The target is the SUI1 homolog of flowering plants (Mesangiospermae), a small protein from a family of translation initiation factors. The binder is a nanobody of 124 residues.

Target sequence: MSDLDIQIPTAFDPFSEANAGDSGAAAGSKDYVHVRIQQRNGRKSLTTVQGLKKEFSYNKILKDLKKEFCCNGTVVQDPELGQVIQLQGDQRKNVSNFLVQAGIVKKEHIKIHGF

Starting nanobody: QVQLVESGGGLVQAGGSLRLSCAASERISIYYYLGWFRQAPGKEREFVAAISWGDGSTDYADSVKGRFTISRDNNKNTISLQMNSLKPEDTAVYYCAAKNPYYEKPMREYGDHWGQGTQVTVSS

Co-folded model of the target and the binder:
Amino acid sequence: MSDLDIQIPTAFDPFSEANAGDSGAAAGSKDYVHVRIQQRNGRKSLTTVQGLKKEFSYNKILKDLKKEFCCNGTVVQDPELGQVIQLQGDQRKNVSNFLVQAGIVKKEHIKIHGF
Amino acid sequence: QVQLVESGGGLVQAGGSLRLSCAASERISIYYYLGWFRQAPGKEREFVAAISWGDGSTDYADSVKGRFTISRDNNKNTISLQMNSLKPEDTAVYYCAAKNPYYEKPMREYGDHWGQGTQVTVSS
Repeated sequence: MSDLDIQIPTAFDPFSEANAGDSGAAAGSKDYVHVRIQQRNGRKSLTTVQGLKKEFSYNKILKDLKKEFCCNGTVVQDPELGQVIQLQGDQRKNVSNFLVQAGIVKKEHIKIHGF
Repeated sequence: QVQLVESGGGLVQAGGSLRLSCAASERISIYYYLGWFRQAPGKEREFVAAISWGDGSTDYADSVKGRFTISRDNNKNTISLQMNSLKPEDTAVYYCAAKNPYYEKPMREYGDHWGQGTQVTVSS
């Protein structure tokens, strides 16, 4: 059994995040980065990062996130949202701090859901 | 949210020297690259020099090697470009630029933050 749950849902659907309370008011918002938690029965939670600018190297960002937080992760393609970073565990605070400190996202342009 | 402000441009005779300065509005991450580009009238913007904010390593365009020196002052949040042995072909608007290392393109091709520019004119 893999440490990273490669069984990430085949379609990332931000509207299925009912417990986040943010039903996609930012679904078309390309100006915001959304950091969410996905709870899964019998498995570790996943943190998702959606909305990073396309000019960034998602693989380089992911590599450094995995190293810094000692966690598994992957980049998935979503037909509507583009590339989404997924990290094992509840990394919402960690990834948000990293993105701001690295100058990838302004603090005022990041939304953390489920806190 | 880095804002970059250039200064030190002006008119100088060929063979002379100028020192450009660029101040950043906030502390710069050690991951960033900062540098200088220039654009002469009717020409494309071209790379001049860059410095790594973290370790101070430098890169120069061939046309300025040996004449220009880029430096940084982490305490003042600035970079500088010492331009010696200036030639009329160095006449241009000089732009300070910063690059986040997580962008795909190298510093020579792409800066993701730009200053407004400072004019350098070298007369014969």

The site combines helical residues of the target (K60, I61, D64, F98, Q101 and A102) with loop residues (K53, E55, F56, S57, G103 and I104). Numbering runs sequentially along each chain and follows no antibody scheme. Every structure and binding outcome described here is computed rather than measured.

The starting nanobody engages mainly through CDR3, where N100, Y102, Y103 and E104 meet the target, with a further contact from Y32 in CDR1. Each trial makes substitutions in the running best, initially this starting design, and is compared with it.

## Trial 1: Y32I+N100Y

Y32I+N100Y in the binder is expected to lower affinity for the target, and is not kept. Beforehand, binder Y32 hydrogen-bonds to the backbone of target G103, and binder N100 to that of target A102 and G103. The variant cannot be placed reliably. Isoleucine lacks a hydroxyl and tyrosine is much bulkier than asparagine, so either substitution could disturb these bonds.

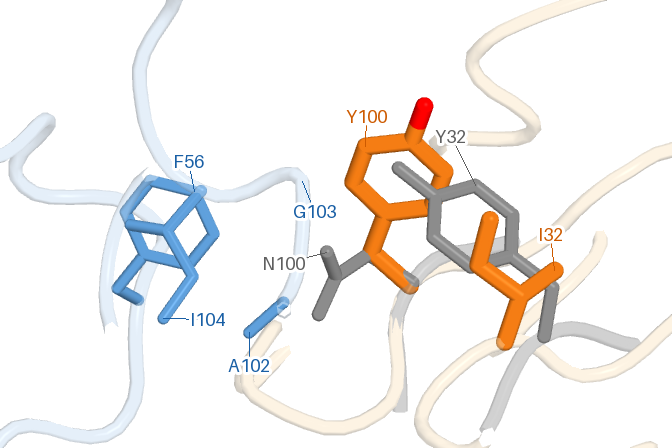
Y32I+N100Y near target F56, A102, G103 and I104, with old side chains gray, new ones orange and target residues blue. Only one of the repeated predictions is pictured each time, with dashes for its possible hydrogen bonds; the text follows the consensus of the predictions, so the two can differ.

## Trial 2: Y102A

The Y102A variant's affinity is estimated to be lower than that of the running best, so tyrosine stays. Binder Y102 lies among target F56, K60, I61, D64, F98, A102 and I104, hydrogen-bonds to D64 and pairs its backbone with that of S57. With alanine, no dependable binding mode emerges. A methyl group presumably leaves this largely hydrophobic pocket unfilled, and it cannot bond to the aspartate.

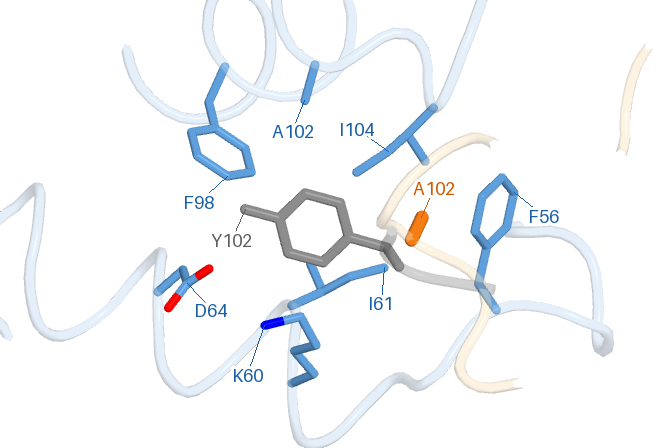
Y102A laid onto the earlier pose, with target F56, I61, D64 and F98.

## Trial 3: N100W+Y102K

With N100W+Y102K in place, the binder is predicted to bind worse, and the pair is dropped. The modelled complex is too uncertain to assign new contacts. Tryptophan may be too large where binder N100 meets the target backbone, while lysine would bring a charge into the pocket that held binder Y102.

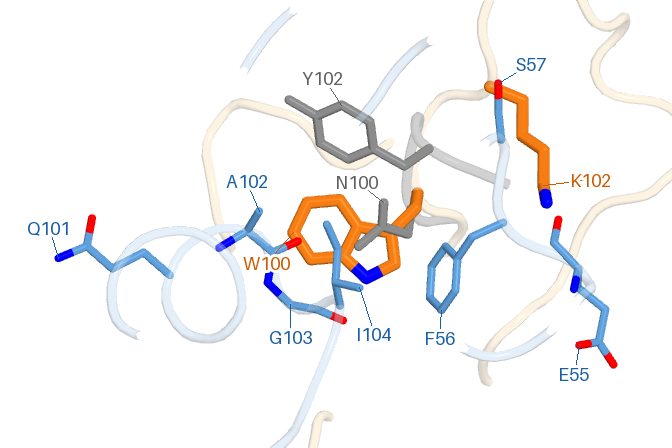
N100W+Y102K laid onto the earlier pose, with target F56, A102, G103 and I104.

## Trial 4: Y32H+Y103F

If the binder undergoes Y32H+Y103F, its complex is predicted to form about as readily, and the running best stands. Binder H32 loses the tyrosine's bond to target G103 and only grazes target A102. Binder F103 still rests against target F56 but no longer against E55. Neither tyrosine hydroxyl therefore appears essential in this design.

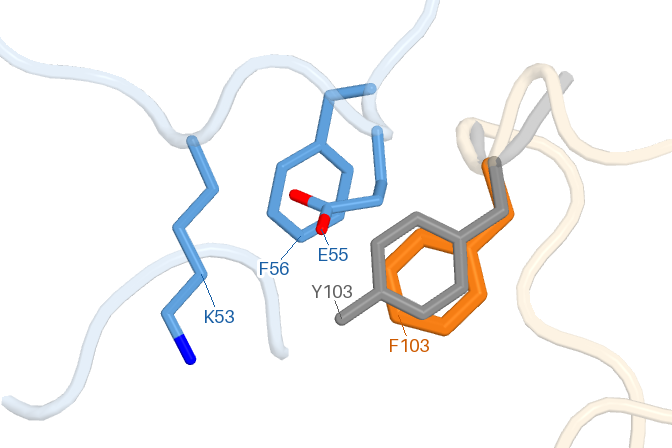
Y103F beside target K53, E55 and F56.

## Trial 5: S29L+Y102N

Computed binding strength for S29L+Y102N is lower than for the running best, which is retained. Binder S29, in CDR1, only brushes target Q101 beforehand, and the variant has no well-defined placement. Loss of the ring at binder position 102 would agree with the alanine result, although the leucine's share cannot be separated.

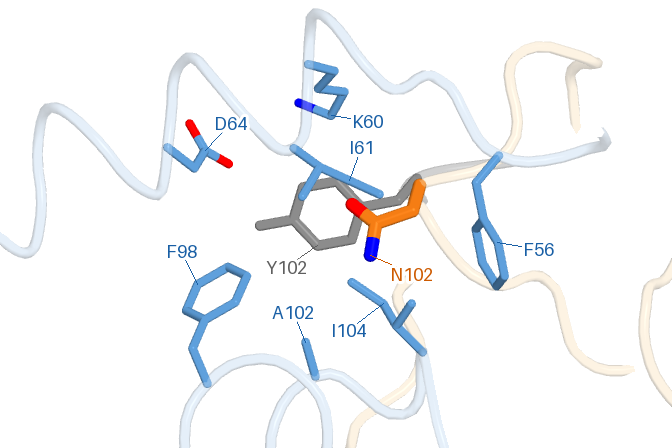
Y102N laid onto the earlier pose, with target F56, I61, D64 and F98.

## Trial 6: Y102Q+Y103G

Y102Q+Y103G is expected to lower affinity and is not carried forward. It removes both the ring in the pocket and the neighbouring ring lying against target E55 and F56, and no trustworthy arrangement results. Lost nonpolar surface is a plausible cause, and glycine may also loosen CDR3.

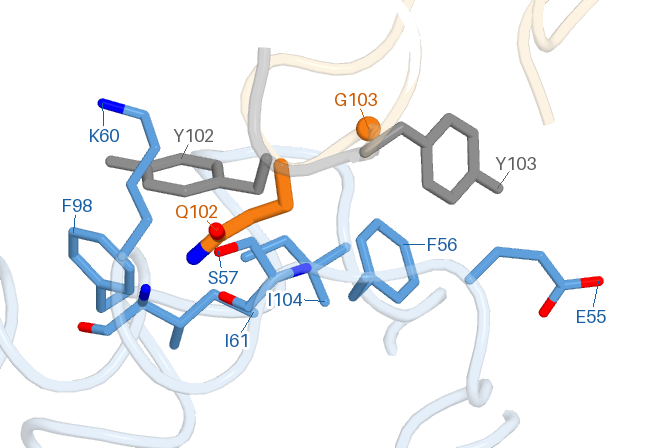
Y102Q+Y103G laid onto the earlier pose, with target E55, F56, I61 and F98.

## Trial 7: I30R

The I30R variant's affinity is estimated to be higher, and it becomes the running best. Binder I30, in CDR1, has no consistent contact with the target, whereas arginine forms a salt bridge with target E68. Binder Y31 also gains a hydrogen bond to that glutamate. The long, positive side chain seems to extend the interface to an acidic partner that isoleucine cannot use.

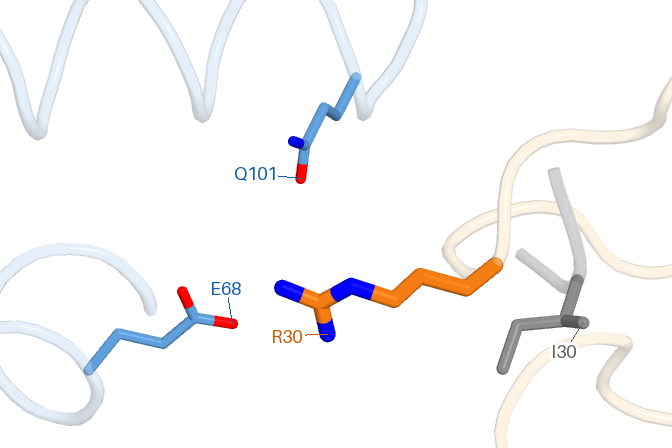
I30R with target E68 and Q101.

## Trial 8: Y31H

With Y31H in place, the binder is predicted to bind about the same, and the substitution is not adopted here. Binder Y31 hydrogen-bonds to target E68 and lies against F98, Q101 and A102. Histidine keeps only the contacts with F98 and A102, which suggests that a smaller ring covers the useful part of this surface.

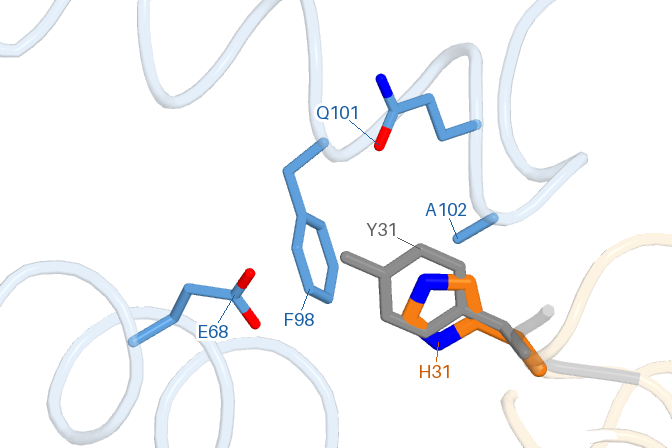
Y31H with target E68, F98, Q101 and A102.

## Trial 9: P101A+Y102N

After P101A+Y102N, the complex is predicted to form far less readily, so the pair is discarded. Binder P101 makes only glancing contact with target K60, while binder Y102 fills the pocket. The variant's position is unresolved. Removing proline may relax CDR3 and compound the loss of the ring, but this trial does not separate those effects.

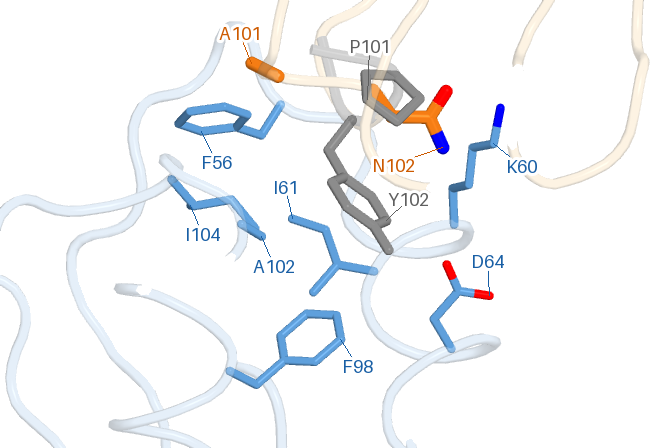
P101A+Y102N with target F56, K60, D64 and F98.

## Trial 10: N100D+Y102N

Modelled binding strength for N100D+Y102N is far lower than for the running best, which stands. No credible complex is obtained. Aspartate resembles binder N100 in shape but lacks the amide that can donate hydrogen bonds to the backbone of target A102 and G103. That loss may add to the cost of vacating the pocket.

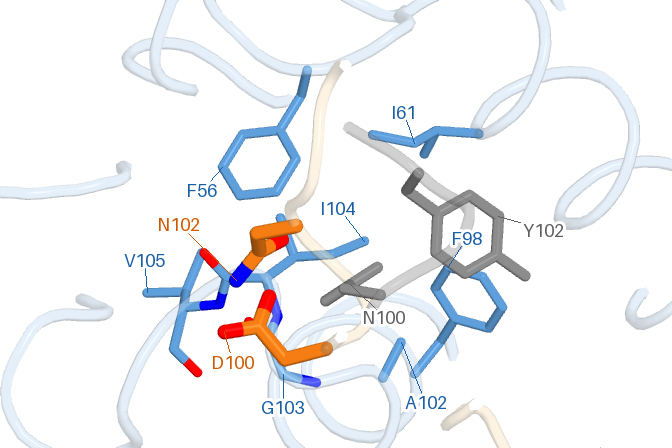
N100D+Y102N laid onto the earlier pose, with target F98, A102, G103 and I104.

## Trial 11: P101R

P101R is expected to raise affinity, and joins I30R in the running best. Where proline skims target K60, arginine forms a salt bridge with target D64. Hydrogen bonds are lost from binder S29 to the target Q101 backbone, from binder Y31 to target E68, and from binder N100 to the target G103 backbone. The new charge pair beside the pocket apparently outweighs them.

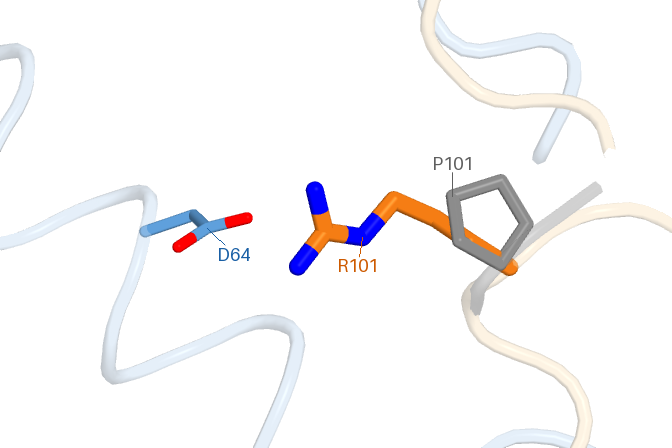
P101R with target D64.

## Trial 12: Y102Q

The Y102Q variant's affinity is estimated to be far lower than that of the running best, and tyrosine is retained. Its pocket contacts and bond to target D64 give way to an uncertain placement. Glutamine can form hydrogen bonds but has no broad nonpolar face, so polarity alone seems insufficient, even with both new arginines present.

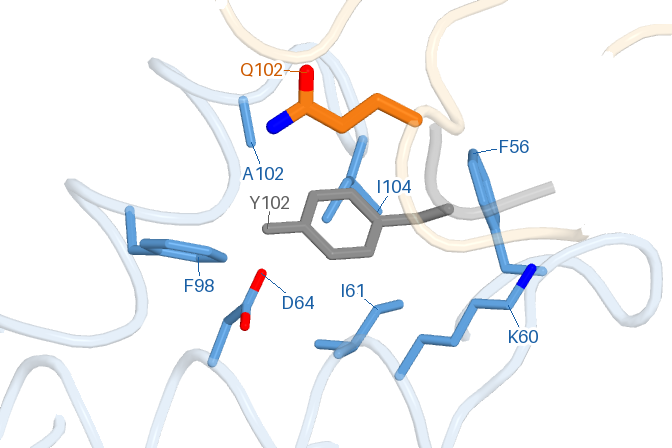
Y102Q laid onto the earlier pose, with target F56, I61, D64 and F98.

## Trial 13: Y32R

With Y32R in place, the binder is predicted to bind far worse, and the substitution is dropped. Binder Y32 now touches target A102 and G103 only lightly, whereas arginine sits close to the similarly charged target K60. Binder Y31 loses contact with target Q101 and A102, and binder Y102 with target A102, although binder R30 gains a bond to the target Q101 backbone. Repulsion without a compensating salt bridge is a likely explanation.

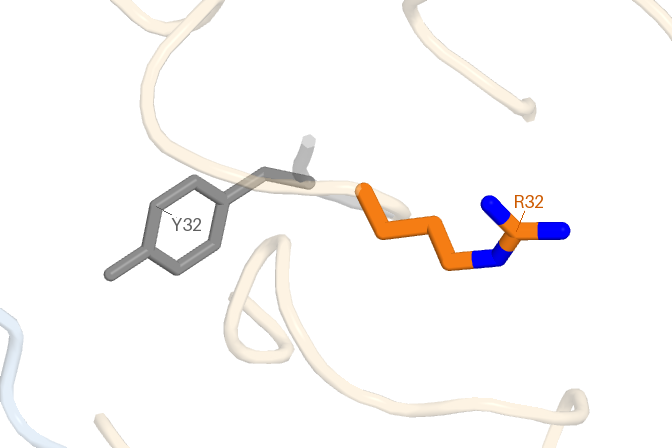
Y32R with the old binder laid onto the new pose and no target residue near enough to draw.

## Trial 14: Y31H+G111A

If the binder undergoes Y31H+G111A, its complex is predicted to form more readily, and both substitutions are carried forward. Binder H31 stays against target F98 and A102 but leaves Q101. Binder position 111, in CDR3, has no persistent target contact as either residue.

Elsewhere, binder N100 regains its bond to the target G103 backbone, the backbone of binder R101 bonds to target K60, and binder Y103 bonds to target K53, while binder Y102 loses touch with target A102. Alanine may restrain the loop favorably. However, Y31H alone was tested only before P101R, and G111A is not isolated, so the gain belongs to the pair.

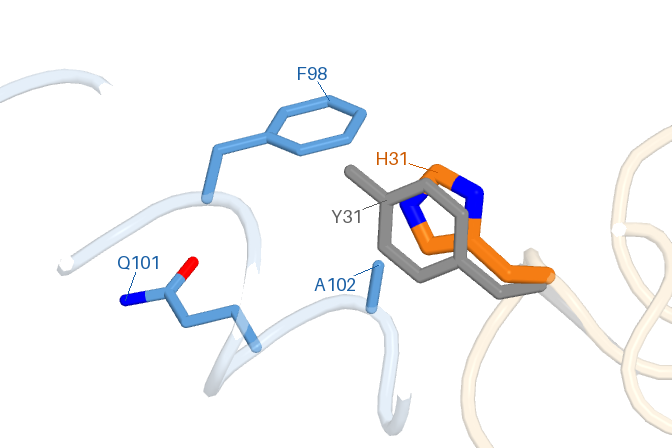
Y31H with the old binder laid onto the new pose, beside target F98, Q101 and A102.

## Trial 15: Y102F+D112H

Predicted binding strength for Y102F+D112H is lower than for the running best, so neither is kept. Binder F102 preserves the pocket contacts and backbone pairing but cannot hydrogen-bond to target D64. Binder position 112, in CDR3, has no stable contact before or after.

The binder shifts, losing bonds from its R101, Y103 and E104 to target K60, K53 and S57, respectively. Its S29 gains a bond to the target Q101 backbone, and its N100 meets target F56. The missing hydroxyl may be responsible, though an indirect effect of D112H remains possible.

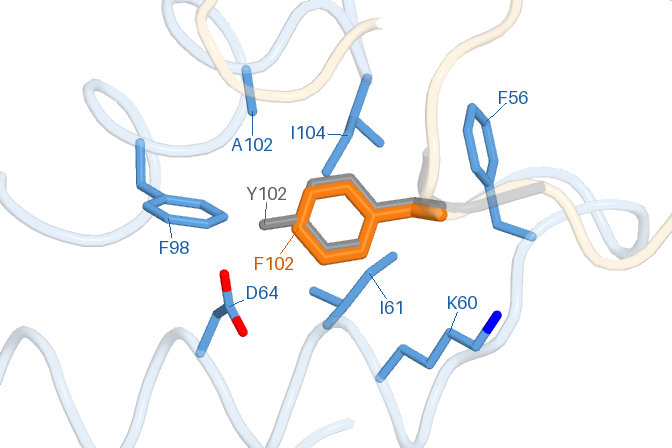
Y102F with target F56, I61, D64 and F98.

## Trial 16: H31L

H31L is expected to lower affinity, and histidine stays. Leucine retains contact with target A102 but loses F98. The binder moves, and its N100 and Y103 lose their bonds to target G103 and K53, respectively. Since tyrosine and histidine both reach target F98, a flat ring seems better suited here than a branched aliphatic chain.

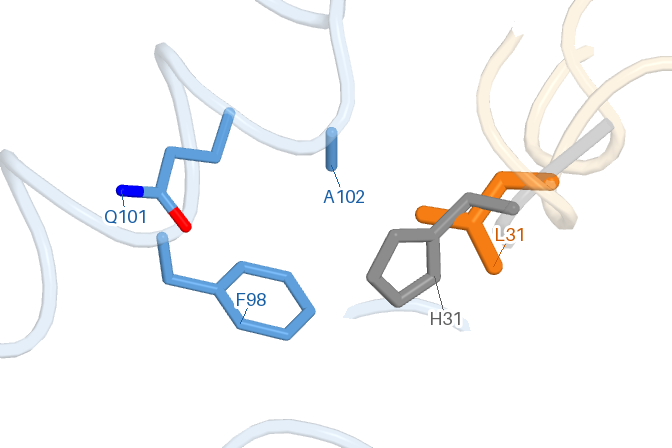
H31L with target F98, Q101 and A102.

## Trial 17: L34M

The L34M variant's affinity is estimated to be close to that of the running best, which is unchanged. Neither side chain at this CDR1 position engages the target consistently, in keeping with a conservative exchange that has little effect on the interface.

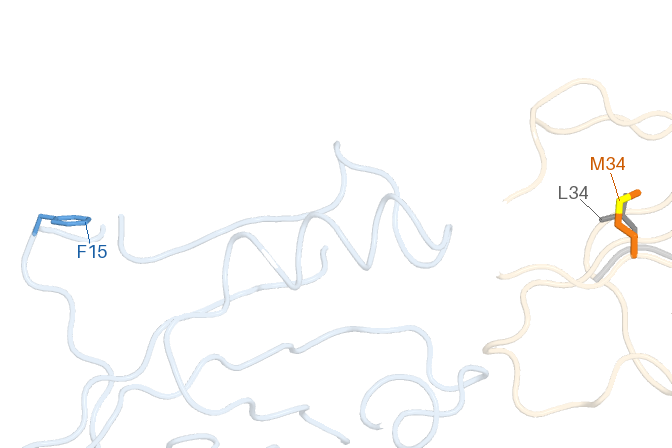
L34M with target F15.

## The resulting design and the target's preferences

The overall best design carries I30R+Y31H+P101R+G111A. It is predicted to bind far better than the starting nanobody, with moderate confidence in the modelled interface.

Final nanobody: QVQLVESGGGLVQAGGSLRLSCAASERISRHYYLGWFRQAPGKEREFVAAISWGDGSTDYADSVKGRFTISRDNNKNTISLQMNSLKPEDTAVYYCAAKNRYYEKPMREYADHWGQGTQVTVSS

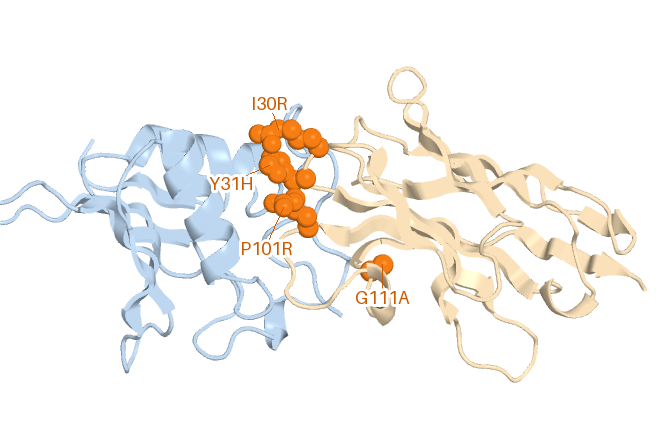
The whole final complex, with the target pale blue, the binder pale orange and side chains that differ from the start as orange spheres.

The predictions favor a binder anchored by tyrosine at position 102, its ring among target F56, I61, F98 and I104 and its hydroxyl bonded to D64. Around it, they favor a small amide at binder position 100 for the target backbone and a ring at 103 against target F56, with binder E104 lying along target E55 and S57. Arginine is favored at binder positions 101 and 30, within reach of target D64 and E68, although the E68 bridge is not among the final modelled contacts. Binder position 31 suits a ring against target F98, with histidine preferred when accompanied by A111.

The predictions argue against leucine at binder position 31, arginine at 32 near target K60, and every tested replacement of binder Y102. Replacements of binder N100 also fare poorly, though only combinations were tried. Added positive charge appears useful where it finds an acidic partner on the target.